The target is a DUF2383 domain-containing protein from Mycoplasmatota, possibly a single domain of it: MAENKNALDELNKGCTIGIEAINSLMNKVNNHELKNTLEKLLKIYDKIEDKIHVQYNKYSGEEPHEIGSFEKVMTNYMSNMKTMMDHTDSKIVEVILQGINMGIIEGRKIINNKKIDKAVEKLLKEFIDDQEKIIEDLKKYL

The starting design is an 82-residue minibinder: NFILAFFRFLLYLLQDILNNQEFISEEDLDIIADQIDYVDKQADKIKEENPDDEEIVESVKETKELIKETRKKLSKRYKKLN

Co-folded model of the target and the binder:
């Protein structure tokens, strides 16, 4: 019970991180095909967040936990990336790929090491699989 | 733990900025210092909330090591202001 809610909270945080990173960098992207690929990734995170809400409600009847202090940290770091980081398409993709790989690794650690229901495991696998497909689309813009 | 992994990811990005940007104002360095301090406090809070989770405790340790590295680089950049 607690591990299922914790896994869903973690995955929701991963999706939020992805959405915020892409949105903070999207207007700096020059290649329109790359923009389309990043919009596809945003849709993946939105889809997964919707499914998280459905699964989470089964365990608690509540929404996933808010990330108040995390949001402040996120806002500060996204501001730094927007103002201080090199904004070539190649660098933007490099940063996004690093974030995607982080999410895949953390998602797999949950699957391998936590006692979670099959429905939660399936959602984590969907998150991982969709992002692995996007990695292949992004490699050519490095 | 996604949050701790995110903290390490962002610390790496801060290190990239500190290593590679030619000019960083004192105001921006102060902002970076405050961000590192906030991450440090949040990592401690996560460890306190999950003392029996060995993966979290180890991840906090890794995050703390990156904090120390990042502070060292930050100190070098403060010295370059003068």
């Amino acid at each position: 019970m607690a591990e299922n809610k914790n896994a869903l909270d973690e995955l929701n945080k991963g999706c939020t991180i992805g959405i915020e990173a892409i949105n903070s960098l999207m207007n700096k992207v020059n290649n329109h095909e790359l923009k389309n690929t990043l919009e596809k990734l945003l849709k993946i995170y939105d889809k997964i967040e919707d499914k998280i809400h459905v699964q989470y409600n089964k365990y608690s009847g509540e929404e996933p936990h808010e990330i108040g202090s995390f949001e402040k940290v996120m806002t500060n770091y996204m501001s730094n990336m927007k103002t201080m980081m090199d904004h070539t398409d190649s660098k933007i993709v490099e940063v996004i790929l690093q974030g995607i790989n982080m999410g895949i690794i953390e998602g797999r650690k949950i699957i391998n090491n936590k006692k979670i229901d099959k429905a939660v495991e399936k959602l984590l696998k969907e998150f991982i699989d969709d992002q692995e497909k996007i990695i292949e689309d992004l490699k050519k813009y490095l | 733990n996604f949050i701790l992994a995110f903290f390490r990811f962002l610390l790496y990005l801060l290190q990239d900025i500190l290593n590679n940007q030619e000019f960083i104002s004192e105001e921006d360095l102060d902002i970076i210092a405050d961000q590192i301090d906030y991450v440090d406090k949040q990592a401690d809070k996560i460890k306190e909330e999950n003392p029996d989770d060995e993966e979290i405790v180890e991840s906090v340790k890794e995050t703390k090591e990156l904090i120390k590295e990042t502070r060292k680089k930050l100190s070098k950049r403060y010295k370059k202001l003068n």

The site is mostly helical. The binder's first helix lies against target glycines G14, G99 and G103 and hydrophobic side chains including I17, F70, M74, Y77 and M102, with charged E10, E106 and K91 toward either end. Its second helix reaches target V73, Y77 and M84. All structures and changes in binding described here are computed, and none has been checked by experiment.

With the start as the working design, the first variant is L14→I + Y38→F + E55→D. Binder L14 and E55 only graze target Y77 and K114, respectively, while Y38 rests on target V73. Binding is predicted to be on par with the working design. I14 now meets target M81, F38 meets F70 and M74, and D55 forms a salt bridge with K114. These contacts bring no evident net gain, and the replacements are dropped.

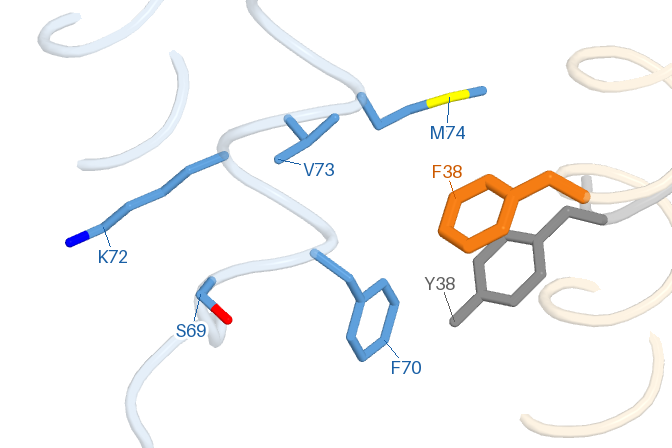
Y38→F beside target F70, V73 and M74, with the old side chain gray, the new one orange and target residues blue. Only one of the repeated predictions is pictured each time, with dashes for its possible hydrogen bonds; some don't hold up in repeat predictions, and the text doesn't count them.

In F2→I + L14→Q + D28→E, the most connected residue is binder F2, which touches target E10, G14, G103, E106 and F127 and hydrogen-bonds to E10 through its backbone. L14 skims target Y77, and D28 lies on M84. Predicted binding holds. I2 keeps the backbone bond and touches target E10, K13 and E106, while Q14 lies on Y77 and E28 on M84. Binder F6 and F9 gain target M102, perhaps offsetting the lost ring. Nothing is carried forward.

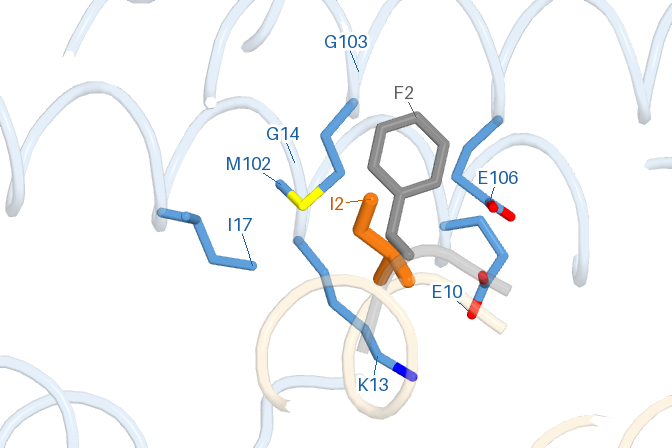
F2→I among target E10, K13, G14, G103 and E106.

E26→K reverses a charge on the second helix, at a residue with no lasting target contact. This binder is expected to bind as tightly as the working design. K26 also stays clear of the target, which probably explains the indifference despite small contact shifts elsewhere. E26 stays.

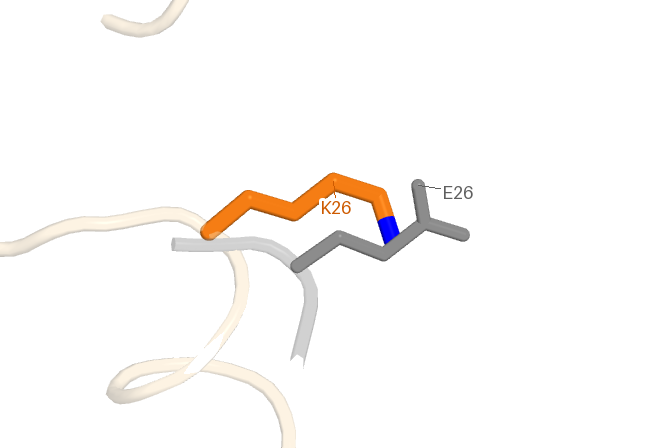
E26→K, with no target residue near enough to draw.

Next comes F7→L + F9→S + L14→R. Binder F7 has no consistent partner, F9 covers target Q98 and G99, and L14 brushes Y77. The replacements sharply loosen predicted binding and are discarded. The complex cannot be placed reliably, so new contacts are unknown. Serine may leave G99 uncovered, though any of the three could contribute.

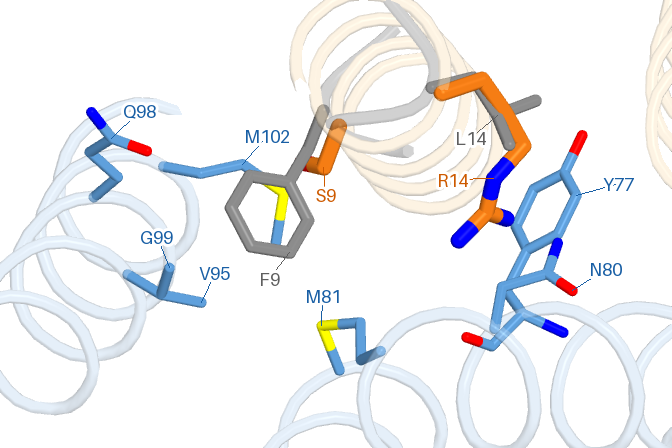
F9→S and L14→R laid onto the earlier design's pose, near target Y77, M81, Q98 and G99.

L10→F enlarges a binder residue that leans on target Y77. According to the prediction, it binds about the same. The ring also leans on Y77, suggesting that either hydrophobic side chain serves, and leucine is retained.

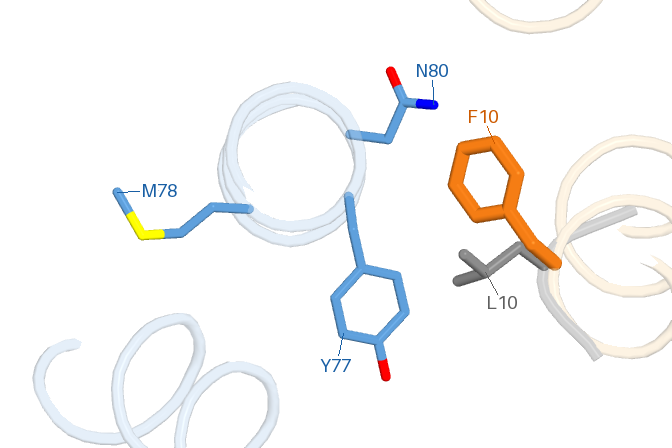
L10→F near target Y77, M78 and N80.

N1→K + F9→N + L10→Q alters binder N1, whose backbone hydrogen-bonds to target E106, along with F9 over Q98 and G99 and L10 against Y77. This variant is expected to bind far more weakly and is set aside. No dependable arrangement emerges. Burying polar amides in place of neighboring hydrophobic groups is a plausible cost, but is not separated from the lysine's effect.

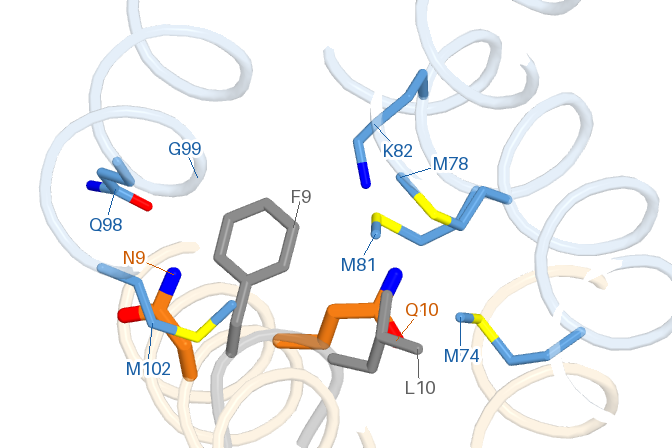
F9→N and L10→Q, with target M74, M78, M81, Q98 and G99.

F9→Y adds a hydroxyl to the ring covering target Q98 and G99. The variant is predicted to be tighter. Y9 keeps those contacts and hydrogen-bonds to target Y77 and the backbone of V95, while binder Q21 gains target M85. The hydroxyl probably pays its way because it finds partners, without sacrificing the ring's packing. This becomes the working design.

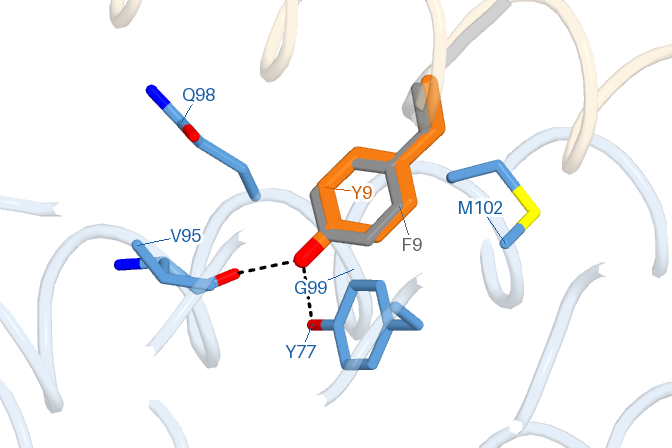
F9→Y among target Y77, V95, Q98, G99 and M102.

F2→P + L13→I + I31→L changes binder F2 at its seat around target G14 and G103, L13 against Y77 and V95, and I31, which scarcely reaches S79. Predicted binding worsens greatly, so the variant is dropped. There is no trustworthy model of its contacts. Proline lacks a backbone NH and could forfeit the bond to target E10, while isoleucine may fit poorly at position 13.

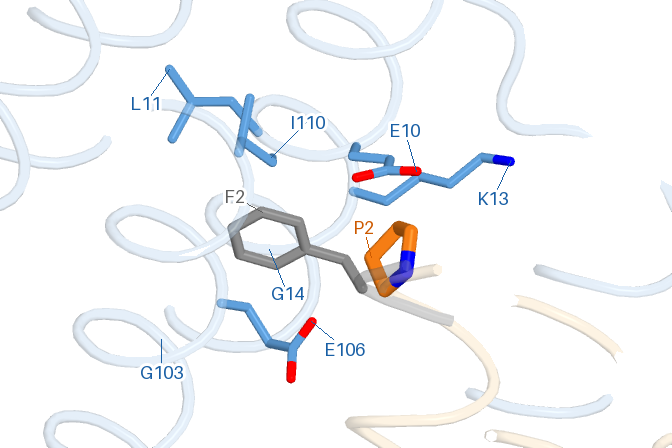
F2→P near target E10, G14, G103, E106 and I110.

In I3→V + F6→Y + Y9→D, binder I3 starts on target K13 and F70, F6 on I17, V73 and M74, and Y9 on Q98 and G99 with its bonds to Y77 and V95. This binder is expected to bind less tightly. V3 keeps only K13, Y6 only I17, and D9 hardly reaches the target. Thinner packing at all three positions and the lost hydrogen bonds are likely causes. None is adopted.

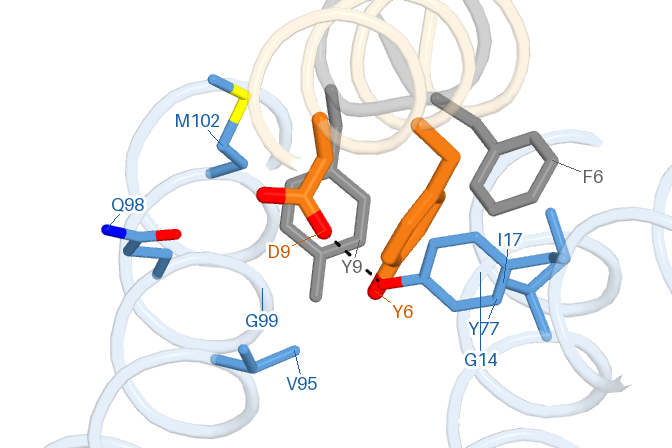
Y9→D and F6→Y, with target I17, Y77, V95, Q98 and G99.

L13→V shortens the binder side chain touching target Y77 and V95. The replacement loosens predicted binding. V13 keeps Y77 but loses V95, and binder Q21 loses target M85. Valine probably lacks the reach needed here, and its branching near the backbone suits helices less well. Leucine stays.

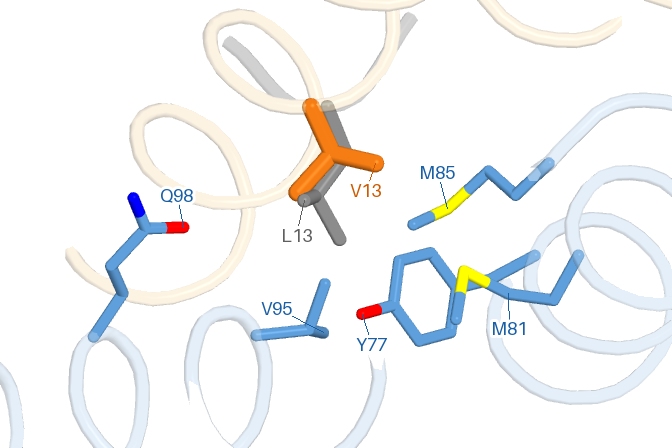
L13→V near target Y77, M81, M85 and V95.

F7→W + Q21→L + Q35→E spans both helices and their connecting loop. Binder F7 now touches target F70. Q21 lies on M84 and M85 and hydrogen-bonds to the backbone of T83 and M85, while Q35 bonds to N80 and the backbone of N76. According to the prediction, the variant binds far worse, and it is not kept. Its position on the target is uncertain. Neither leucine nor charged glutamate can donate side-chain hydrogen bonds as glutamine does, and tryptophan's bulk may add to the cost.

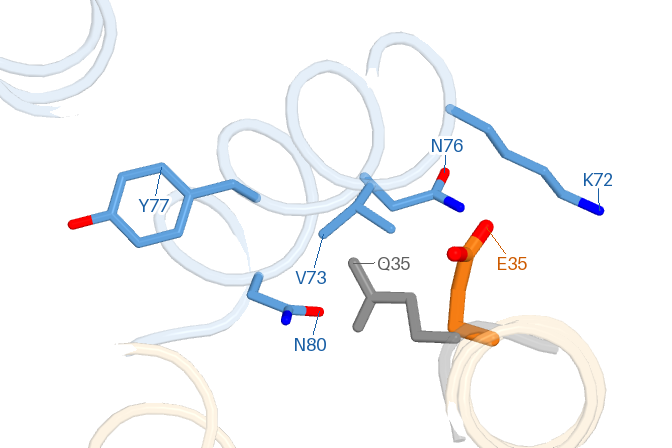
Q35→E laid onto the earlier design's pose, near target V73, N76, Y77 and N80.

Y12→L replaces a binder residue with no persistent target contact. It is expected to bind just as strongly. L12 likewise finds no partner, so this position seems to contribute little directly, and the working design is unchanged.

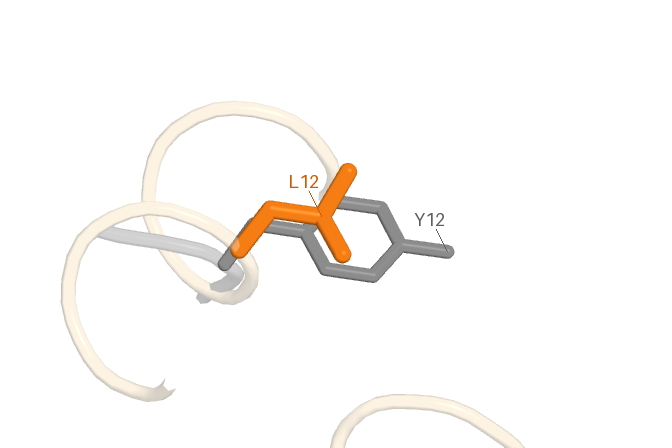
Y12→L, with no target residue close enough to show.

N1→S + Y9→L + Q21→S changes three hydrogen-bonding binder residues: N1 bonds to target E106, Y9 to Y77 and V95, and Q21 to T83 and M85. The variant is predicted to be much tighter. S1 keeps the backbone bond to E106, S21 bonds to the backbone of target M84, and L9 nestles against Y77, Q98, G99 and M102. Binder F2 gains target M102 and F6 gains F70 and Y77, although contacts with F127, V95 and K114 disappear. A better hydrophobic fit may outweigh the lost bonds, but the credit belongs to the set. All three enter the working design.

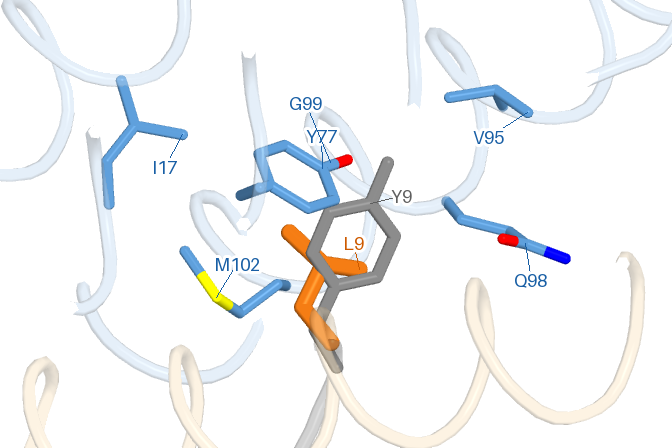
Y9→L among target I17, Y77, Q98, G99 and M102.

F2→K + F7→V + L13→Y acts along the first helix. Binder F2 sits among target E10, G14, M102, G103, E106 and I110, F7 touches V73, and L13 now meets Y77, N80 and M85. Predicted binding deteriorates steeply, and the variant is abandoned. No convincing complex is obtained. Despite the nearby glutamates, lysine may sit badly in a largely nonpolar spot, and tyrosine may crowd position 13.

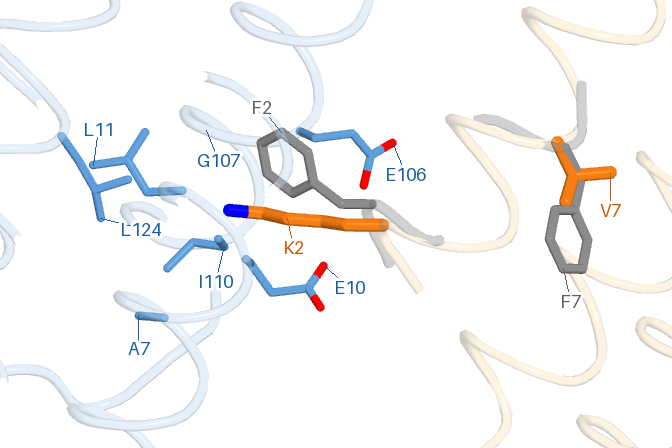
F2→K and F7→V laid onto the earlier design's pose, with target E10, L11, E106, G107 and I110.

In F6→Y + L9→I + L14→N, binder F6 begins against target I17, F70, V73, M74 and Y77, L9 against Y77, Q98, G99 and M102, and L14 just within reach of N80. This binder is expected to bind much less tightly. Y6 retains only I17 and M74, and I9 only M102. N14 hydrogen-bonds to Y77 and touches M81, which apparently cannot repay the lost packing. The working design stands.

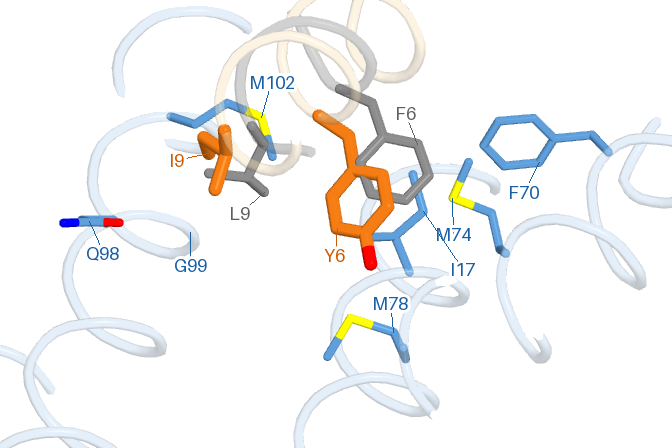
F6→Y and L9→I, with target I17, F70, M74, G99 and M102.

L9→F restores the original binder residue where leucine touches target Y77, Q98, G99 and M102. The replacement greatly loosens predicted binding. F9 keeps only Y77 and Q98, while binder F2 loses target M102 and L10 loses V73 and N76. The rigid ring probably seats the helix less snugly. This isolates leucine's advantage over phenylalanine in this background, though not over tyrosine, and L9 stays.

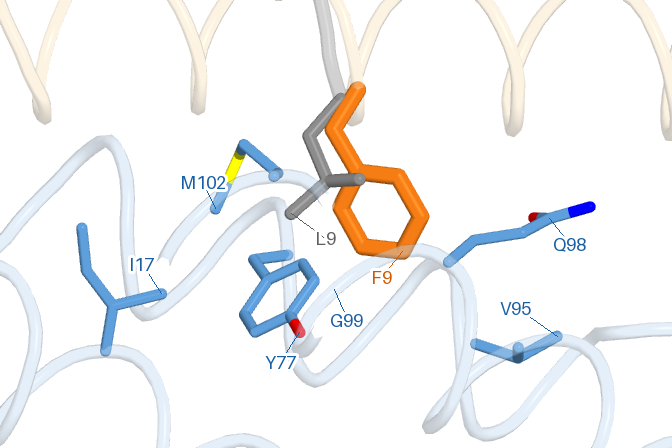
L9→F among target Y77, V95, Q98, G99 and M102.

The best design carries N1→S + F9→L + Q21→S relative to the start and is predicted to bind far better, with a confidently modelled interface: SFILAFFRLLLYLLQDILNNSEFISEEDLDIIADQIDYVDKQADKIKEENPDDEEIVESVKETKELIKETRKKLSKRYKKLN

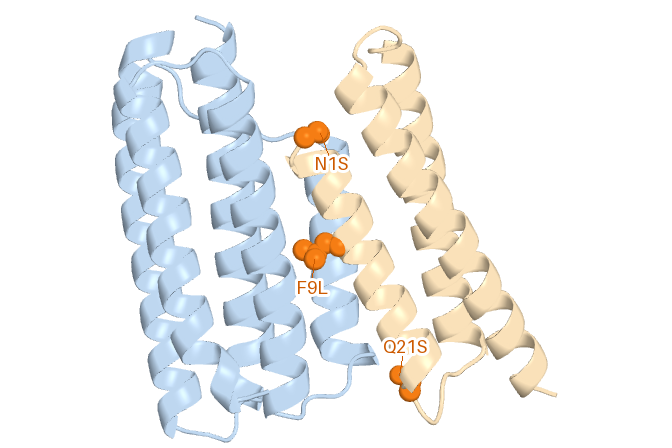
The final complex, with the target pale blue, the binder pale orange and side chains that differ from the start as orange spheres.

The predictions favor a well-fitted hydrophobic face on the binder's first helix, carried by positions 2, 6, 9, 10 and 13. At 9 they favor leucine against target Y77, Q98, G99 and M102, with tyrosine also preferred to phenylalanine. Position 13 prefers leucine to valine, and 10 accepts leucine or phenylalanine. Phenylalanine suits 2 and 6, although isoleucine at 2 is tolerated in one combination.

Around that face, the modelled interface keeps backbone hydrogen bonds from binder positions 1 and 2 to target E106 and E10, a salt bridge from binder D16 to target K91, and hydrogen bonds from binder S21 and Q35 to target M84 and N80. The replacements tried at binder positions 12 and 26 make little predicted difference.

The predictions argue against small polar or charged residues at 9, proline or lysine at 2, tyrosine at 6, glutamine at 10, and isoleucine or tyrosine at 13, though each of these cautions rests on combined replacements. Overall, they favor side chains whose shape lets the whole helix settle against the target.